The target is the ATP-binding subunit of a dipeptide ABC transporter, a family that uses ATP to move cargo across membranes.

Its sequence: MLEIKNISFNYLKGMPILKDISLNIKAGEIVGIFGSSGCGKSTLAKIMAGILKPSKGTILVDGKELEEEGYCSVQLIYQHPEKATNPKWKMDKILNEGWIVDNETMQKMGIQSYWLTRWPQELSGGELQRFCITRALGPKTKYLIADEITTMLDALTQVKIWKNLITTAKEKNIGMIVVTHNKFLADRICDRIISLENLNSMDC

The binder starts as a three-helix miniprotein of 71 residues: DELEEAKKEVEKAFERFWKFFRKYSYHYQKLYQLYELAQKMIKKGKSEEEAEELLEFFIKEMKRVYRRAKR

The predicted pose of the binder on its target:
């Protein structure tokens, strides 16, 4: 279980972003997180993935705190894959940076072997995103945060990426947090949907 | 403009850390996300003091990510 327990966050005293957020995600569960722009969805995603430290509260993965070193059991897939890949690396190095990806997983995620010798700027956004997702599907991954990961892509590419991701995540019993404002997508893939405004104790 | 100067300092810090941050692409992602967040939050600062405090906060966080990446 991924447990978010009474999380509060502010950058500076007097600049609150999140106040007293609590929620749980079960292993293998797909939870959609909705909210208006600026309600703190991306801030919460960064805290869950260990990019930002909460000001108050705790995050537990199966009763243990997030890893401070090595492979994190909560992986974040960023909205802009071109900003998530080192432009000085070829794609084989990017793919294998967190774990050594097997051929079966590559095939399930639709990664073509001839892409491995390319640079990130030689791939489309959809092709790059497949790599960013796949590198995050390691054997130590328990939860995956998808932060608007297909919003910039065409509809056909979105359908293919989500089909591949959901199938693979279910086989690995990976829980997912889907941050999106696409209601059609959320209704089709999420087990439940949560409004962040309803959880955030900021202003009523 | 104090806000524009603070944004330029964040950009300089990102470029400095990125330049030496060649080992792991996912640390690049963390650094880039901190950079983008810093730009957004410094723009929202209401005073020179808030902009300076936000600059220090984000430079400290970028250093933390960089230091952990070297290990």
């Amino acid at each position: 279980m991924l447990e978010i327990k009474n999380i509060s966050f502010n950058y500076l005293k007097g600049m609150p972003i999140l106040k007293d957020i609590s929620l749980n995600i079960k292993a293998g569960e797909i939870v959609g997180i909705f909210g208006s722009s600026g309600c703190g969805k991306s801030t919460l995603a960064k805290i869950m993935a260990g990019i930002l430290k909460p000001s108050k509260g705790t995050i537990l993965v199966d009763g243990k705190e997030l890893e401070e070193e090595g492979y994190c059991s909560v992986q974040l897939i960023y909205q802009h894959p071109e900003k998530a890949t080192n432009p000085k690396w070829k794609m084989d190095k990017i793919l294998n940076e967190g774990w050594i990806v097997d051929n079966e997983t590559m095939q399930k995620m639709g990664i073509q072997s001839y892409w491995l010798t390319r640079w990130p700027q030689e791939l489309s956004g959809g092709e790059l995103q497949r790599f960013c997702i796949t590198r995050a599907l390691g054997p130590k991954t328990k939860y995956l945060i998808a932060d608007e990961i297909t919003t910039m892509l065409d509809a056909l590419t979105q359908v293919k990426i989500w089909k591949n991701l959901i199938t693979t995540a279910k086989e690995k019993n990976i829980g997912m947090i889907v941050v999106t404002h696409n209601k059609f997508l959320a209704d089709r893939i999420c087990d439940r949907i949560i409004s962040l405004e309803n959880l955030n104790s900021m202003d009523c | 403009d104090e806000l524009e100067e603070a944004k330029k300092e964040v950009e300089k810090a990102f470029e400095r850390f990125w330049k030496f941050f060649r080992k792991y692409s996912y640390h690049y992602q963390k650094l880039y996300q901190l950079y983008e967040l810093a730009q957004k939050m410094i723009k929202k600062g209401k005073s020179e003091e808030e902009a300076e405090e936000l600059l220090e906060f984000f430079i400290k966080e970028m250093k933390r990510v960089y230091r952990r990446a070297k290990r």

The site runs from the target's strand residues Phe9, Tyr11, Leu12 and Met15, past Lys46 and the Gly50 to Lys53 loop, to Tyr78, Lys83 and Ala84, with Glu67 to Glu69 and Glu97 on other loops. Every structure and outcome here is computed, and none has been checked by experiment. Each variant mutates the template, the best binder so far.

What does Q29S/K30R/E61H do to the starting design? In binder helix 2, Gln29 touches target Ala84 and hydrogen-bonds to Arg135 and the Leu76 backbone, while Lys30 rests on target Ile51. Glu61, in helix 3, has no steady partner. Predicted affinity rises, and this becomes the template.

Ser29 keeps only Ala84, but Arg30 adds a hydrogen bond to the target's Ala49 backbone, and His61 lies against target Leu52 and bonds to the Lys53 backbone. These gains may outweigh the bonds lost by Gln29 and by binder Arg64, which releases target Ile51, though no single mutation can be credited.

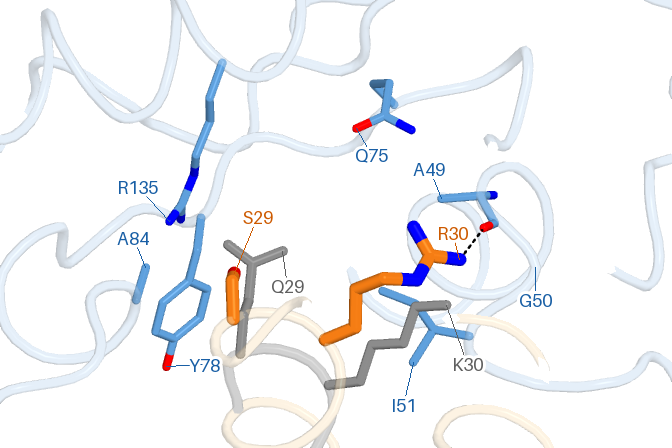
Q29S and K30R near target Ala49, Ile51, Ala84 and Arg135, with old side chains gray, new ones orange and target residues blue. In every panel, a dashed line is a polar contact in that particular model; the text follows the consensus of the predictions, so the two can differ.

How about S29D/E36Q? Binder Ser29 touches target Ala84, and binder Glu36 hydrogen-bonds to target Tyr78 and forms a salt bridge with Lys83. The variant is predicted to bind far worse. It cannot be placed reliably on the target, so its contacts are unknown. Burying a carboxylate beside Ala84 could be costly, as could removing the charge facing Lys83.

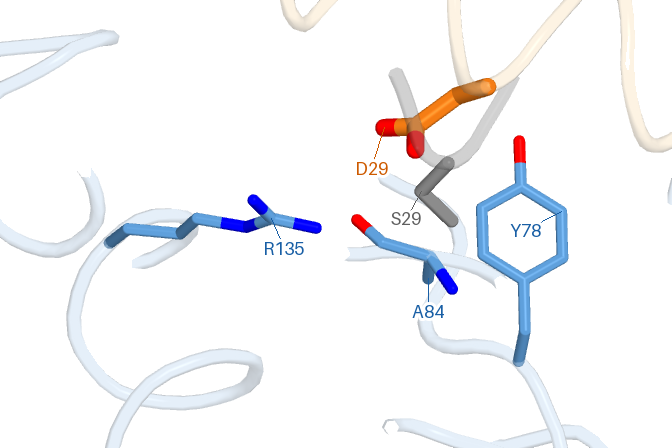
S29D with target Tyr78, Ala84 and Arg135.

What follows from Q33E/H61N? Binder Gln33 sits against target Lys46 and Tyr78, while His61 holds target Leu52 and the Lys53 backbone. The modelled interaction gets weaker. Glu33 gains a salt bridge to Lys46, but Asn61 only grazes the loop, and binder Arg30 loses its Ala49 bond as Arg64 regains its bond to Ile51. The new charge pair apparently cannot repay the losses.

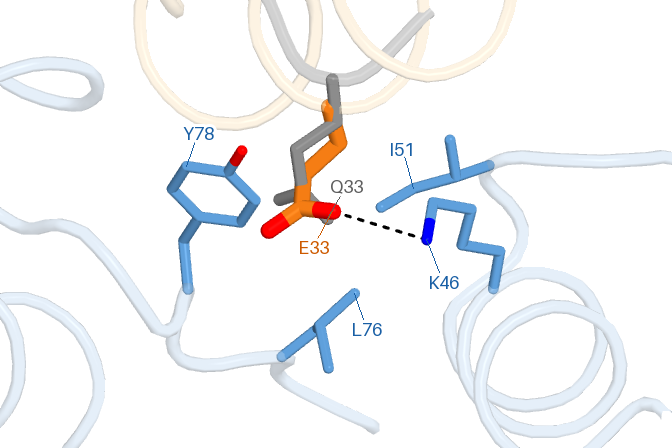
Q33E among target Lys46, Ile51, Leu76 and Tyr78.

Where does L37A/A38G lead? Both positions are in binder helix 2, where Leu37 contacts target Lys46 and Ala38 has no steady partner. The pair is predicted to improve binding and is carried forward.

Ala37 just brushes target Tyr11, and Gly38 makes no steady contact. Binder Glu36 even loses its salt bridge, and His61 its hydrogen bond, so the contacts do not explain the gain. Perhaps less bulk lets the helix settle more comfortably.

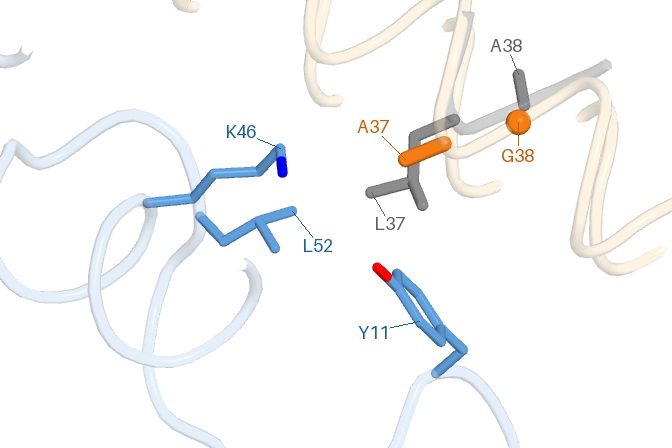
L37A and A38G near target Tyr11, Lys46 and Leu52.

What should we expect from R30A/F57L/R68E? Binder Arg30 engages target Ala49 and Ile51, and Phe57 lies against target Phe9, Tyr11 and Leu52. Binder Arg68 runs along the target's acidic loop, bonding to the Glu67 and Gly70 backbones. Predicted affinity falls steeply, and no dependable bound arrangement emerges. The variant removes a hydrogen-bond donor, trades an aromatic ring for a smaller group and brings negative charge toward glutamates, any of which could be responsible.

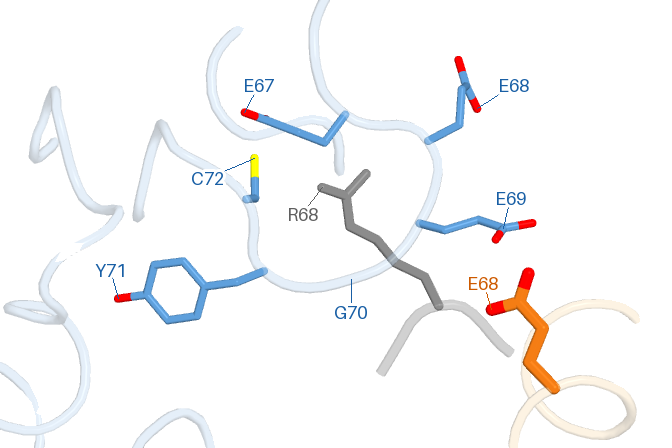
R68E, laid onto the earlier design's pose, beside target residues Glu67 to Cys72.

And I59L/V65E, in binder helix 3? Ile59 has no steady target contact, and Val65 only skims target Ile51. This variant is predicted to bind better and takes over as the template.

Leu59 still has no partner, and Glu65 is at the fringe of target Gly50 and Ile51. Binder His61 recovers its bond to the Lys53 backbone, while Arg68 loses contact with target Glu68 and Cys72. The benefit may be indirect, since leucine and glutamate both suit helices better than the beta-branched residues they replace.

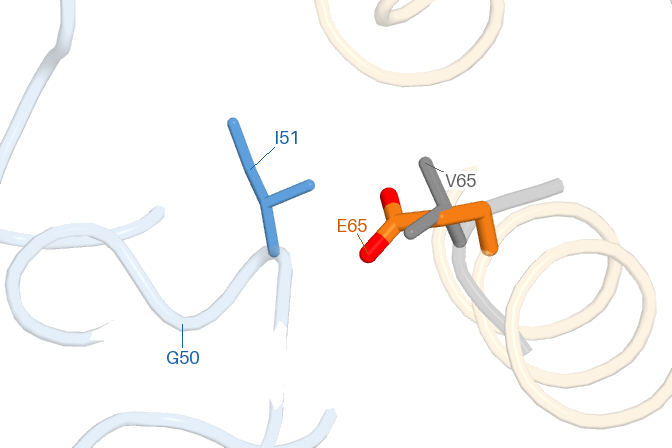
V65E next to target Gly50 and Ile51.

What happens with Y32L/R68Y/R71Y? Binder Tyr32 leans on target Tyr78 and Lys83, Arg68 bonds to the acidic loop's backbone, and the terminal Arg71 forms a salt bridge with target Glu69. The change is predicted to impair binding.

Leu32 keeps both partners and adds target Ala84, and binder Glu36 regains its salt bridge. However, Tyr68 touches the loop without the hydrogen bonds, Tyr71 has no steady partner, and binder His27, Ser29 and His61 lose interactions. Removing two positive charges beside an acidic loop is a plausible cause.

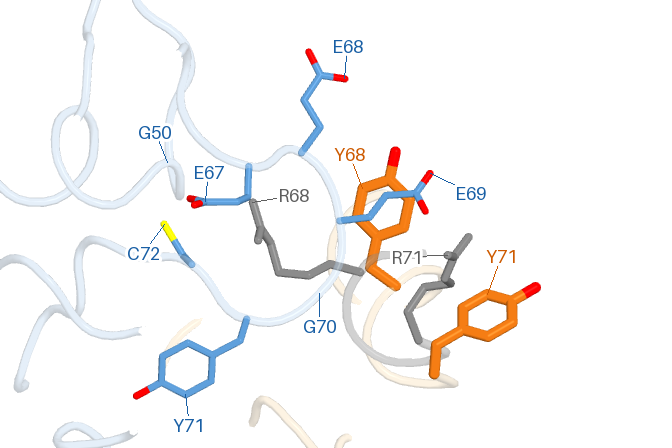
R68Y and R71Y by target Gly50 and residues Glu67 to Cys72.

How does M41Q/E50Q/M62F fare? Binder Met41 touches target Tyr11 and Met15, Glu50 touches Met15, and Met62 has no steady contact. Predicted affinity stays about level, and the template stands. Gln41 retains Tyr11, Gln50 shifts to target Leu12, and Phe62 finds no partner. Binder Leu54 also leaves Met15, while Arg64 trades contact with target Lys53 for a salt bridge to Glu68. Either these contacts matter little or the changes cancel.

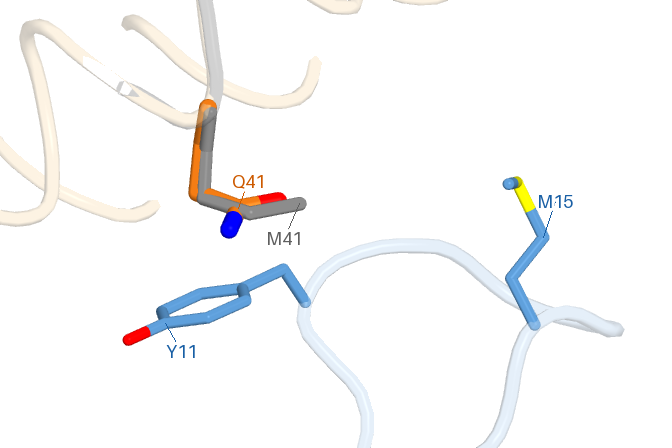
M41Q with target Tyr11 and Met15.

What about M41Q/E50Q alone, changing the same two binder neighbours of target Met15 but keeping Met62? Again the modelled interaction is essentially unchanged. The glutamines touch target Tyr11 and Leu12 as before, binder Leu54 leaves Met15, and His27 loses its backbone bond to target Glu97. Contact with Met15 thus seems dispensable, and Phe62 makes no evident difference.

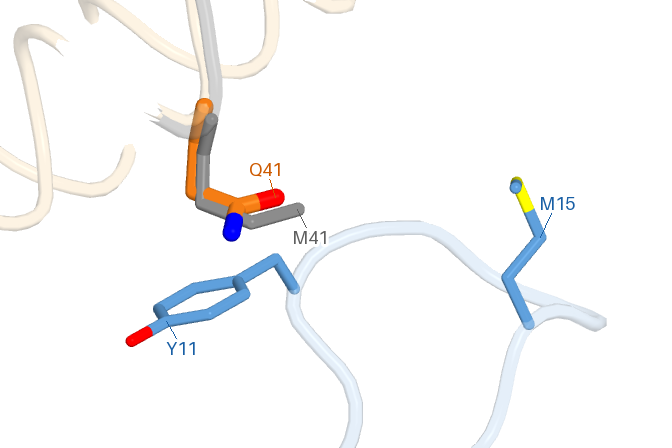
M41Q beside the target's Tyr11 and Met15.

What comes of H27P/Q33H? His27, in the loop before binder helix 2, makes that backbone bond to target Glu97, and Gln33 now lies against target Leu76 and Tyr78. The pair is predicted to diminish binding.

Proline, which has no backbone NH, only grazes Glu97. His33 keeps both partners and also reaches target Lys46 and Ile51. The His27 bond has already been lost once without harm, so proline's rigidity or a poorly fitting histidine ring is the likelier explanation.

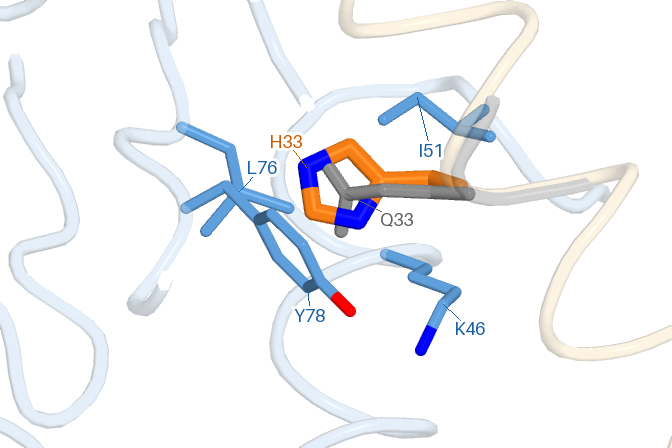
Q33H amid target Lys46, Ile51, Leu76 and Tyr78.

What is the effect of W18L/M41Q? Trp18, in binder helix 1, has no steady target contact in this template, and Met41 touches target Tyr11 and Met15. Predicted affinity falls.

Leu18 has no partner either, and Gln41 keeps Tyr11. Binder Arg22 gains a backbone bond to target Asn86, but His27 and Tyr28 both lose theirs to Glu97. Since M41Q is tolerated in other variants, suspicion falls on W18L. The tryptophan may support the nearby binder loop.

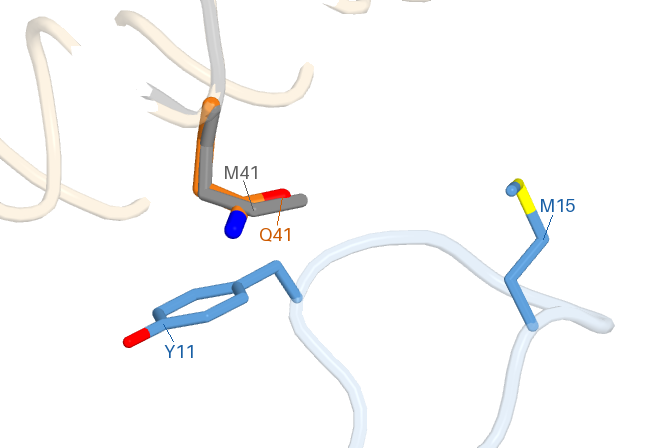
M41Q shown against target Tyr11 and Met15.

How does the target take R22E/Q33H? Binder Arg22 lightly touches target Asn86 and Pro87, while Gln33 sits on Leu76 and Tyr78. This variant is predicted to bind worse. Glu22 remains marginal, His33 again adds target Lys46 and Ile51, and binder Arg64 loses its bond to the target's Gly50 backbone. Both variants with His33 lose ground, hinting that the ring fits poorly despite its extra contacts, although it never appears alone.

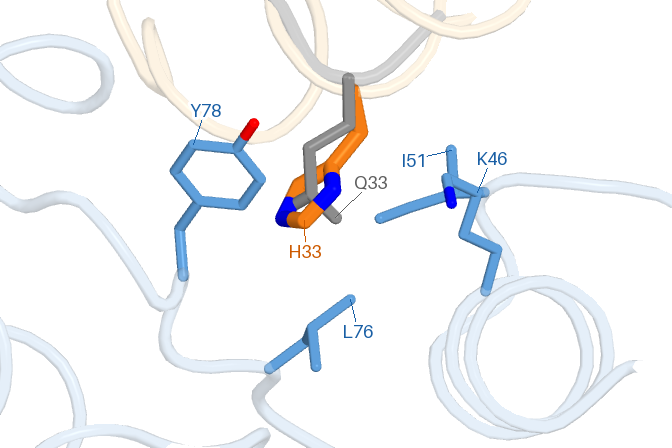
Q33H surrounded by target Lys46, Ile51, Leu76 and Tyr78.

What does L34M/A37F bring? Binder Leu34 rests on target Ile51 and Leu52, and Ala37 is just within reach of target Tyr11. The modelled interaction gets much weaker.

Phe37 contacts target Tyr11, Lys46 and Leu52, but Met34 and binder Phe57 both lose Leu52, and His61 and Arg64 lose their bonds to the target backbone. The ring probably crowds its neighbours off the loop. That fits the earlier gain when position 37 shrank, though Met34 may share the blame.

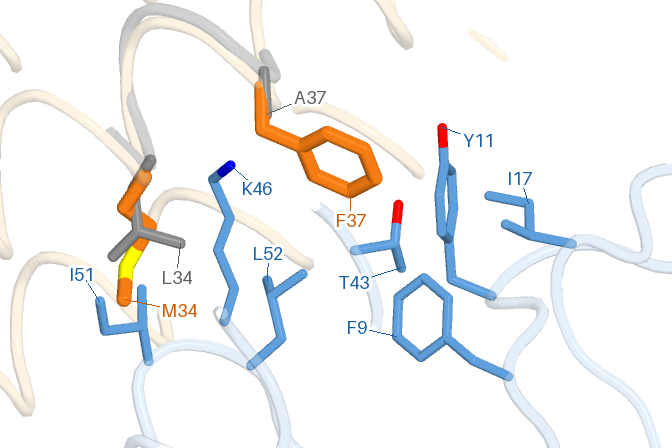
A37F and L34M near target Phe9, Tyr11, Lys46, Ile51 and Leu52.

What about S25G/E50Q? Ser25, in the binder's loop, skims target Trp89 and Glu97, and binder Glu50 touches target Met15. Predicted binding hardly moves. Gly25 and Gln50 make only glancing contacts, suggesting that both positions are peripheral. Binder Arg64 loses its Gly50 bond here too, so that loss alone is unlikely to explain the preceding setbacks.

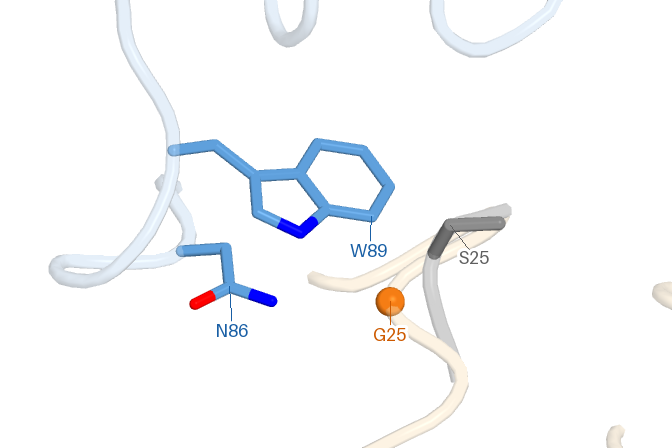
S25G near target Asn86 and Trp89.

Which way does E36D/E50R go? Binder Glu36 lies against target Tyr78 and hydrogen-bonds to it, while Glu50 touches target Met15. The pair is predicted to impair binding.

Asp36, one carbon shorter, scarcely reaches Tyr78 and loses the bond. Arg50 moves to target Leu12, and binder His27 and Leu54 let go of Glu97 and Met15. Those shifts also occur harmlessly with M41Q/E50Q, which points toward the shortened acid, though the positive charge at 50 could contribute.

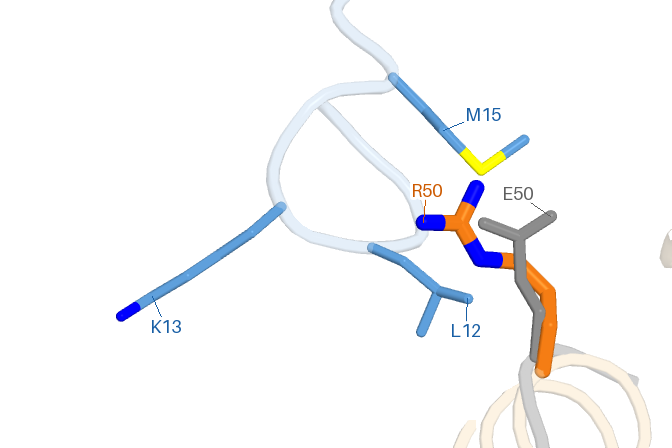
E50R beside target Leu12, Lys13 and Met15.

What results from L54E/R71Q? Binder Leu54 covers target Leu12 and Met15, and Arg71 pairs with target Glu69. Predicted affinity falls sharply.

Glu54 only brushes target Tyr11 and Leu12, and Gln71 has no steady partner. Binder Met41 and Glu53 also lose Met15 and Leu12, respectively. A charge in this hydrophobic patch probably disrupts it, and the lost salt bridge may add to the cost.

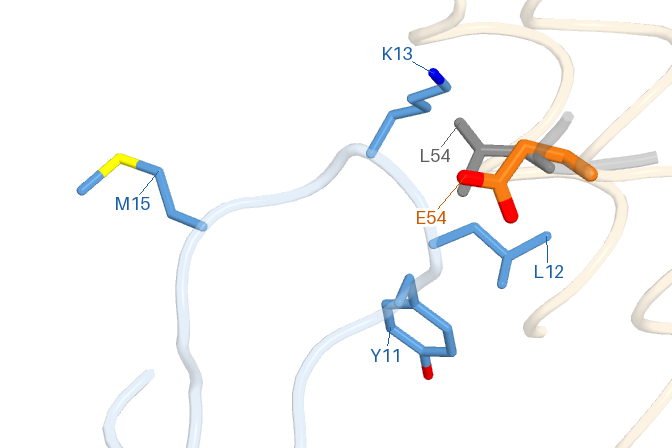
L54E with target Tyr11, Leu12, Lys13 and Met15.

The best design overall carries Q29S/K30R/L37A/A38G/I59L/E61H/V65E. It has a confidently modelled interface and is predicted to bind far better than the start.

Its sequence: DELEEAKKEVEKAFERFWKFFRKYSYHYSRLYQLYEAGQKMIKKGKSEEEAEELLEFFLKHMKREYRRAKR

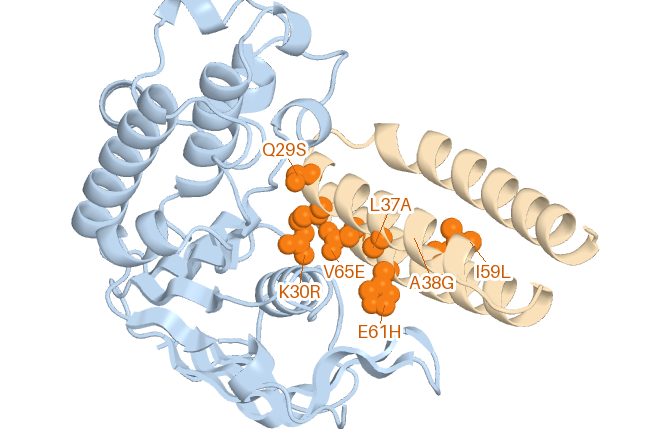
The final complex, with the target pale blue, the binder pale orange and side chains that differ from the start as orange spheres.

What, then, does this target want? The evidence comes from grouped mutations, but the predictions favor a hydrophobic face, with binder Leu34, Leu54, Phe57 and Phe58 against target Phe9, Tyr11, Leu12, Ile51 and Leu52, and a small residue at binder position 37. They favor binder Arg30 and His61 bonding to the target backbone between Ala49 and Lys53, and binder Arg68 and Arg71 along the target's acidic loop. Around target Tyr78 and Ala84, the preferred binder residues are a small, neutral Ser29, a flexible Gln33 and a full-length Glu36.

Away from direct contact, the predictions also favor keeping binder Trp18, Leu59 and Glu65, while positions 25, 41, 50 and 62 tolerate the replacements tried in variants of unchanged predicted affinity. They argue against rings at binder positions 33 and 37, proline at 27, acids at 29, 54 and 68, and adding bulk merely to touch more of the target.